# Reading a minibinder's interface with a phosphoesterase

The starting design is a helical minibinder of 74 residues. It rests its third and fourth helices against a patch of strands and loops on its target, a phosphoesterase from Eubacteriales.

Target sequence: MEQYIHALVLSDTHGNRSAIDAVLGQNRNVEYVFHLGDNIADARYIDQNANAKVICVKGNCDAGDAGNTEDEIVLAGQKILLTHGHFYKVKYSYDRLFYHAKECGATAALFGHTHRQYCEYEDSLWLVNPGSAGASPDGTICYATLLIGRMGVVPKLRTLKI

Starting design: LPRYRRKFAGYPEVSALFDEGERLIREAKRRGVDVRDWTRRFRILQELLEHATANQAKALLKSFIKEFIRFLRQ

A model of the two together, with the target as the first chain:
Amino acid sequence: MEQYIHALVLSDTHGNRSAIDAVLGQNRNVEYVFHLGDNIADARYIDQNANAKVICVKGNCDAGDAGNTEDEIVLAGQKILLTHGHFYKVKYSYDRLFYHAKECGATAALFGHTHRQYCEYEDSLWLVNPGSAGASPDGTICYATLLIGRMGVVPKLRTLKI
Amino acid sequence: LPRYRRKFAGYPEVSALFDEGERLIREAKRRGVDVRDWTRRFRILQELLEHATANQAKALLKSFIKEFIRFLRQ
């Protein structure tokens, strides 16, 4: 039986530490936390308060500090692209991000910015937006989880209601 | 029934894709293709799909089948 890598995906947390704590409390056994920006300071908070490796990228609201606007990681042979998405104009279309992720050889591309959950598979690529953990329009805490194995990634969109 | 077939018993399109994958591997084996790696990959995928929704299972199975067909055409 294969052992899977478990990852948590958060985006657009906007300083809402109460929402972050609630999500971490429901997901204590993840190996990775991917934070997609807005705000990258929240990724630092997570790093101090979780026993997971935190990988983060800067969003459109992040001040010019050290940090990547895009990153990649390979886990169990699956290349996972992280971006906030604003440079690819994801509020208008996912096409630019899709083709970029395909050129990178990604099997999953994680993005934020829109505050709208999205999870679709096309041409061997997952496009996943966890939604906003901190600033959803209706106050719902939105996030995603990834199950990462040798034959693919299974993403799941998640919500919490407080 | 294997656990993955029980999970998707109410989803005929997923069941048909499992059947197609098994059929393609069996036919390739009858023609003398070494399918040992592909048989292992298919079994590993089936374990992953226990964690998937029916729509995700369809997508991943279609991708596997497409990749295997491409391999057979080499």

On the binder's helix 3, Arg41, Ile44 and Leu45 gather around the target's Met151, while Leu48 and His51 lie against the target's Tyr4 and nearby nonpolar residues. Ala52, in the following loop, touches the target's Val154. Helix 4 brings Gln56, Ala59, Leu60 and Ser63 to the area around the target's Tyr121 and Trp126, and its Phe64 reaches back to Met151.

Each step makes one mutation in the reference, meaning the best design so far. All structures and outcomes here are a computed view of the interface, not laboratory measurements.

## Step 1: L48K

One would expect the L48K variant to bind the target far more weakly than the reference. The binder's Leu48 nestles against the target's Tyr4, Gly152 and Val154 and makes a backbone hydrogen bond to Tyr4. With lysine, the binder cannot be placed reliably, plausibly because burying a charge in this largely nonpolar spot is costly. Leucine stays.

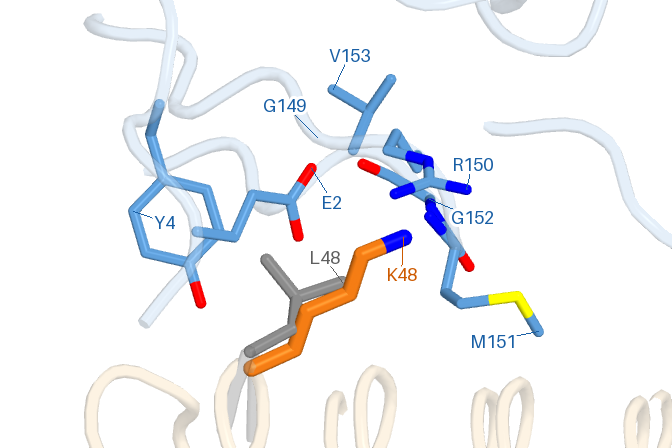
L48K overlaid on the reference pose, with the old side chain in gray, the new one in orange, and target residues including Tyr4, Met151 and Gly152 in blue. Here and below, any dashes link polar atoms that lie close in one sampled model; the discussion ignores those that don't recur across predictions.

## Step 2: L45I

The L45I variant is predicted to associate far less readily than the reference. Leu45, on helix 3, leans on the target's Met151, and the isoleucine version has no dependable bound arrangement. The two side chains are equal in size, but isoleucine branches closer to the backbone, so shape may matter here as well as greasiness. The mutation is dropped.

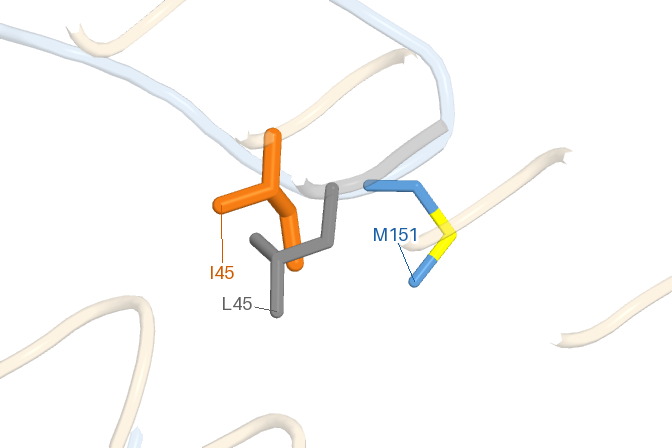
L45I beside the target's Met151.

## Step 3: L48Q

After L48Q, the predicted affinity for the target is much lower. Leucine's fit against the target's Tyr4, Gly152 and Val154 gives way to an uncertain pose. Glutamine is neutral, so charge alone cannot explain both this result and the one for lysine. Losing leucine's compact, nonpolar shape is a likelier common cause, and Leu48 remains.

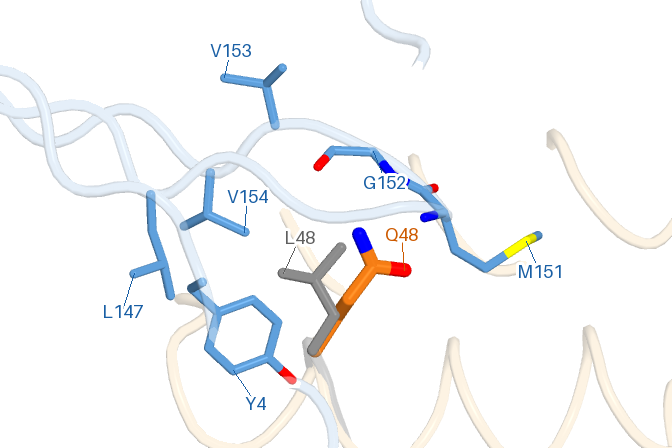
L48Q laid onto the reference pose, near the target's Tyr4, Leu147, Gly152 and Val154.

## Step 4: L45W

With L45W, the binder is expected to bind far less tightly. A bulky double ring replaces the leucine that meets the target's Met151, and no trustworthy complex emerges. Isoleucine and tryptophan are both hydrophobic, which suggests that this position depends on a particular fit to the methionine. The reference is unchanged.

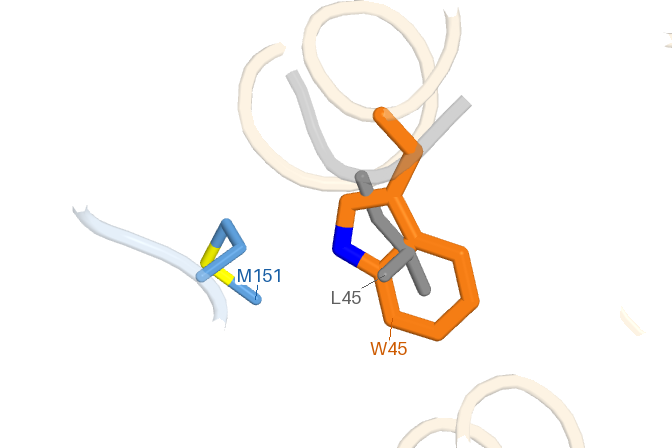
L45W superimposed on the reference pose, next to the target's Met151.

## Step 5: H51Q

H51Q is a probable impairment, with a large fall in predicted binding. The binder's His51, late in helix 3, lies against the target's Tyr4 and Leu147 and forms a backbone hydrogen bond to Lys156. With glutamine, the binder's placement is unclear. A backbone bond needs no particular side chain, so the flat histidine ring may be what is missed. Histidine is kept.

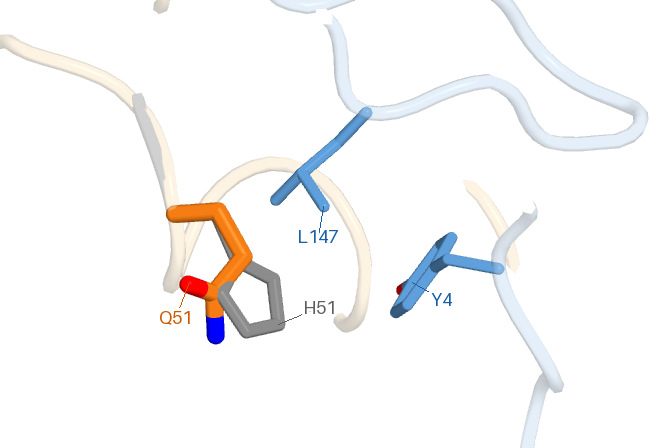
H51Q with the target's Tyr4 and Leu147.

## Step 6: L48W

One would expect L48W to weaken binding greatly relative to the reference. Tryptophan offers plenty of nonpolar surface, yet the variant finds no convincing pose. The space that leucine fills between the target's Tyr4, Gly152 and Val154 may be too small for a rigid indole ring. Leu48 stays in place.

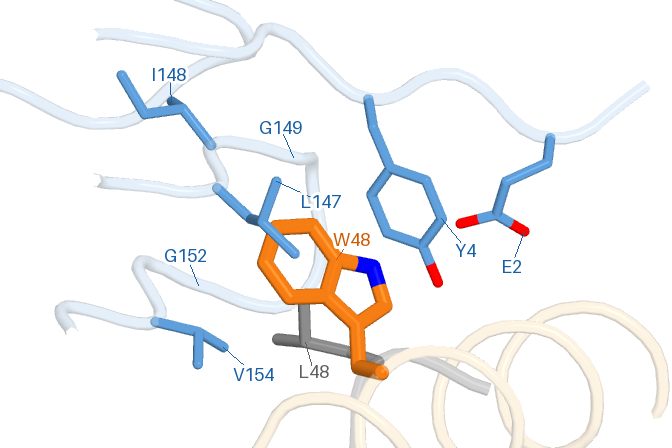
L48W among target residues including Tyr4, Leu147, Gly152 and Val154.

## Step 7: L60M

The L60M variant is modelled as associating far more readily than the reference. On helix 4, Leu60 touches the target's Tyr121. Methionine keeps that contact and also reaches the target's Trp126. Its unbranched chain is flexible and its sulfur sits well against aromatic rings, so spanning these strand residues probably accounts for the gain. The L60M variant becomes the reference.

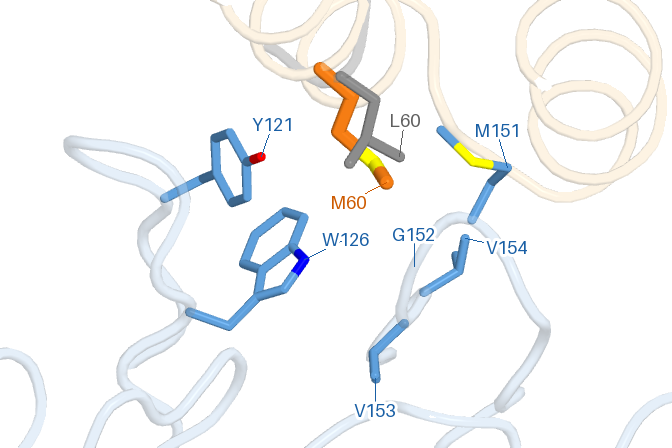
L60M with the target's Tyr121, Trp126 and the stretch from Met151 to Val154.

## Step 8: E67K

After E67K, the computed affinity is higher. Glu67, on helix 4, has no consistent partner on the target, whereas lysine donates a hydrogen bond to the target's Ser124, in a loop. Elsewhere, a close approach of like charges between the binder's Glu47 and the target's Glu2 disappears. Either change could contribute, and E67K is carried forward with L60M.

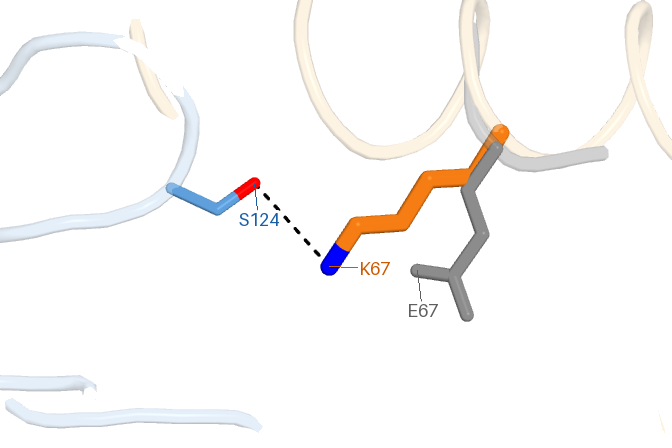
E67K beside the target's Ser124.

## Step 9: Q56W

With Q56W, the binder is expected to hold the target much less tightly. Gln56, on helix 4, rests on the target's Trp126 and hydrogen bonds to the backbone of Pro155. The tryptophan variant cannot be positioned with confidence. Its ring probably cannot reproduce the amide's bonding geometry and may crowd the site. Glutamine is retained.

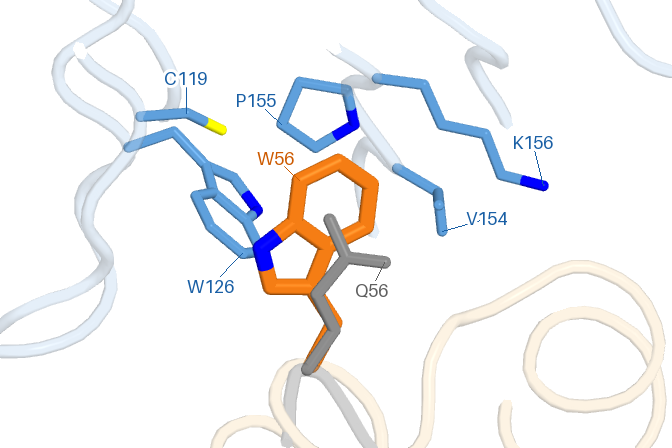
Q56W overlaid on the reference pose, near the target's Trp126, Val154 and Pro155.

## Step 10: L48Y

L48Y is a probable setback, and a large one in predicted binding. Where leucine fits against the target's Tyr4, Gly152 and Val154, tyrosine leaves the complex poorly defined. Charged, neutral polar and aromatic replacements have now all fared badly, pointing to a site that suits a medium-sized aliphatic side chain. The reference keeps Leu48.

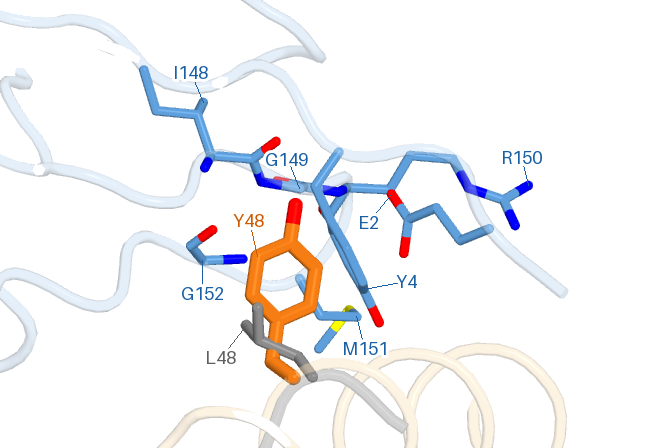
L48Y laid onto the reference pose, with target residues including Glu2, Tyr4 and Gly152.

## Step 11: I44V

One would expect the I44V variant to bind about as tightly as the reference. In the reference, Ile44 on helix 3 touches the target's Arg150 and Met151, while the shorter valine reaches only Met151. The binder's Arg40 also ceases to sit near the like-charged Arg150. Reduced repulsion might offset the lost packing, or neither may matter much. Ile44 stays.

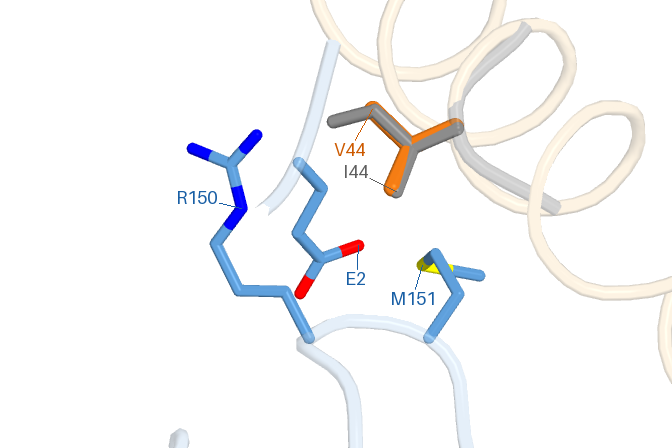
I44V with the target's Glu2, Arg150 and Met151.

## Step 12: R41Y

The R41Y variant is predicted to associate much less readily than the reference. Although charged at its tip, the binder's Arg41 has a long hydrocarbon stem, which may suit its contact with the target's Met151. Tyrosine yields no reliable pose, perhaps because a stiff ring cannot follow the same path from helix 3. Arginine is kept.

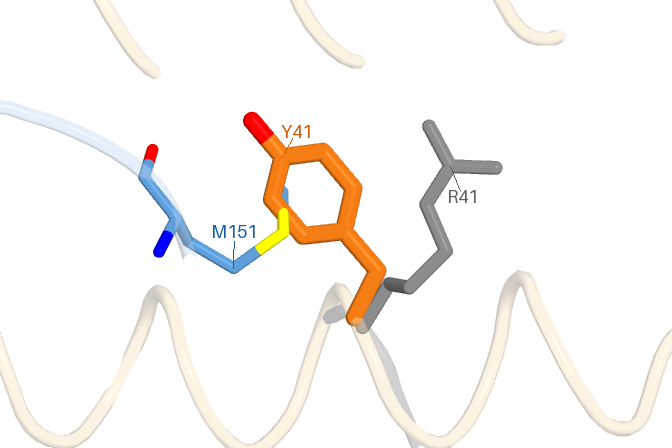
R41Y superimposed on the reference pose, beside the target's Met151.

## Step 13: A52V

After A52V, the modelled affinity is far lower. Ala52 sits in the loop between the binder's contact helices, against the target's Val154. With valine, the binding mode becomes uncertain. There may be no room for the extra methyl groups, or the branched residue may strain the loop. The mutation is set aside.

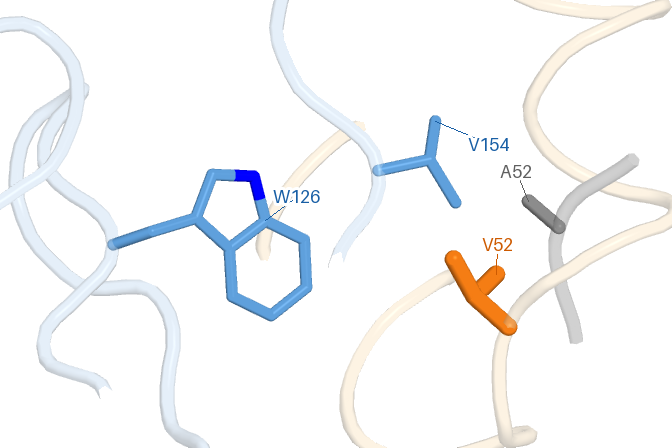
A52V near the target's Trp126 and Val154.

## Step 14: R3V

With R3V, the binder is expected to bind about as tightly as before. Position 3 lies on helix 1, and neither arginine nor valine makes a lasting contact with the target. That probably explains why a marked change in charge and shape has so little effect. The reference retains Arg3.

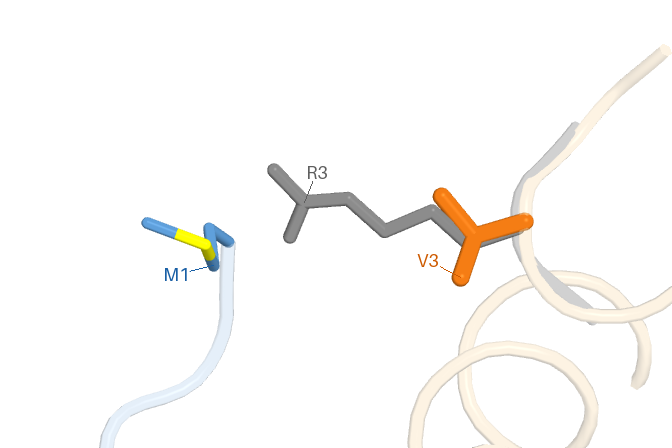
R3V shown with the target's Met1.

## Step 15: E47K

E47K is a probable wash for predicted binding. In the current reference, Glu47 on helix 3 makes a backbone hydrogen bond to the target's Tyr4, and lysine does the same. Reversing the charge might seem useful given the target's Glu2, but that close approach already vanished in step 8, so there may be little repulsion left to relieve. Glu47 remains.

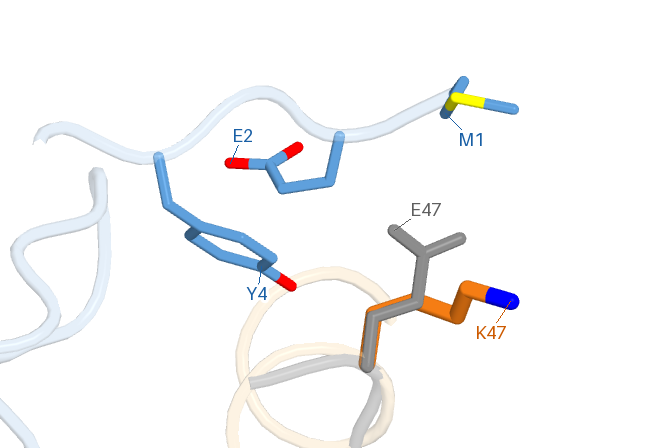
E47K with the target's Met1, Glu2 and Tyr4.

## Step 16: A59I

One would expect the A59I variant to bind roughly as tightly as the reference. Ala59, on helix 4, touches the target's Tyr121, and isoleucine meets the same residue without finding a new partner. Extra nonpolar bulk alone appears insufficient to help here, and the mutation is not carried forward.

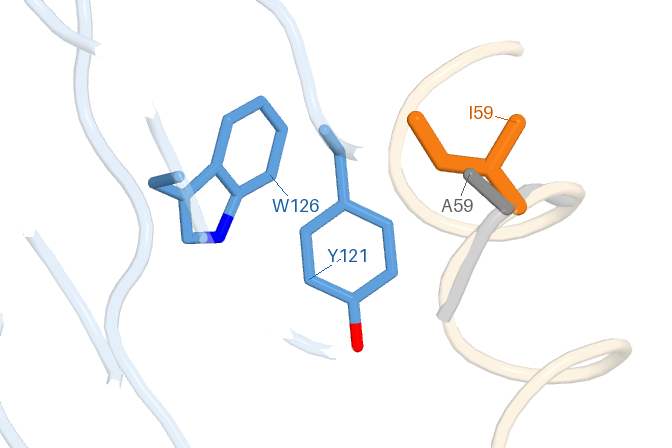
A59I beside the target's Tyr121 and Trp126.

## Step 17: Q56M

The Q56M variant is computed to associate far less readily than the reference. Methionine preserves glutamine's contact with the target's Trp126 but cannot donate the hydrogen bond to the backbone of Pro155. Together with Q56W, this suggests that the well-placed amide matters and that nonpolar contact cannot stand in for it. Gln56 stays.

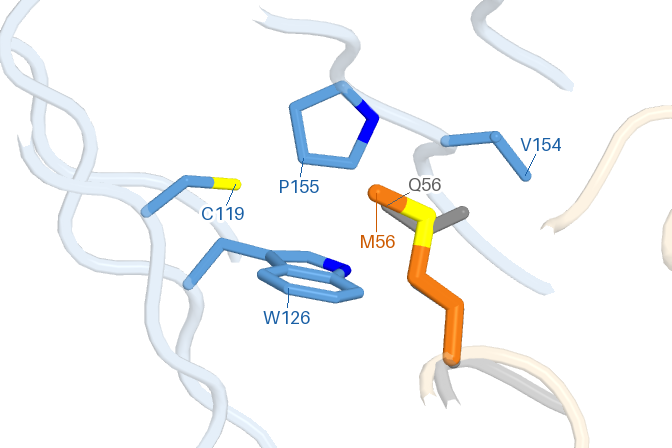
Q56M with the target's Cys119, Trp126, Val154 and Pro155.

## Step 18: A59L

After A59L, the predicted affinity is higher. Leucine lies against the target's Tyr121, just as alanine and isoleucine do, so the contacts alone do not explain the gain. It may cover the ring better than alanine while suiting helix 4 better than isoleucine, which branches next to the backbone. A59L joins the reference.

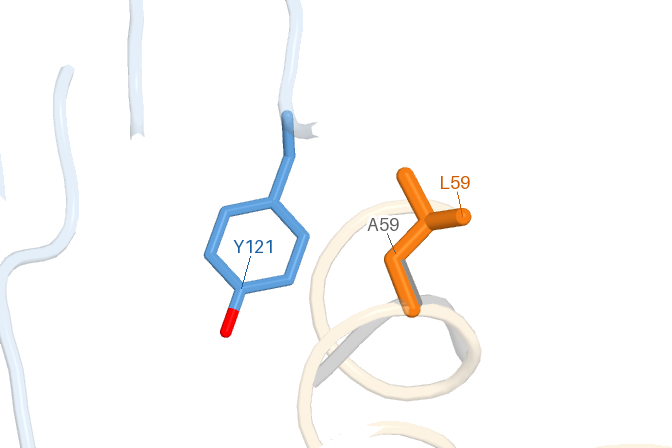
A59L beside the target's Tyr121.

## The resulting design

The best design of the series is L60M/E67K/A59L. It is predicted to bind far better than the start, and its interface is modelled with confidence. All three mutations lie on helix 4.

Final design: LPRYRRKFAGYPEVSALFDEGERLIREAKRRGVDVRDWTRRFRILQELLEHATANQAKLMLKSFIKKFIRFLRQ

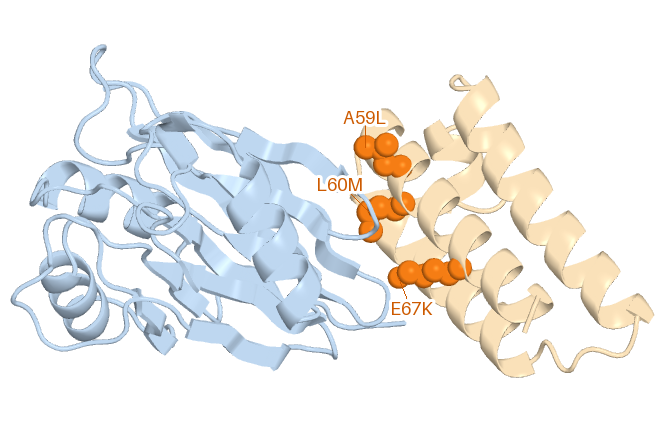
The whole final complex, with the target in pale blue, the binder in pale orange and the side chains changed by L60M/E67K/A59L as orange spheres.

## What this target wants from a binder

Along helix 3 and the following loop, the predictions favor a close match of shape. That means leucine at binder position 48 against the target's Tyr4, Gly152 and Val154, histidine at 51 against Tyr4 and Leu147, and a small alanine at 52. Around the target's Met151, they favor the binder's Leu45 and long, flexible Arg41.

On helix 4, they favor nonpolar side chains that fit the target's aromatic rings: methionine at 60 to span Tyr121 and Trp126, and leucine at 59 on Tyr121. Glutamine at 56 supplies a hydrogen bond to the target's backbone. Lysine is favored over glutamate at 67, although its bond to the target's Ser124 is not a steady feature of the final interface. The binder's Ser63 and Phe64 also touch the target, but their importance is untested.

The substitutions tried at binder positions 3, 44 and 47 make little predicted difference. What the predictions disfavor is polar or aromatic residues at 48, early branching or extra bulk at 45 and 52, tyrosine at 41, trading the ring at 51 for an amide, and giving up the amide at 56 for a greasier side chain.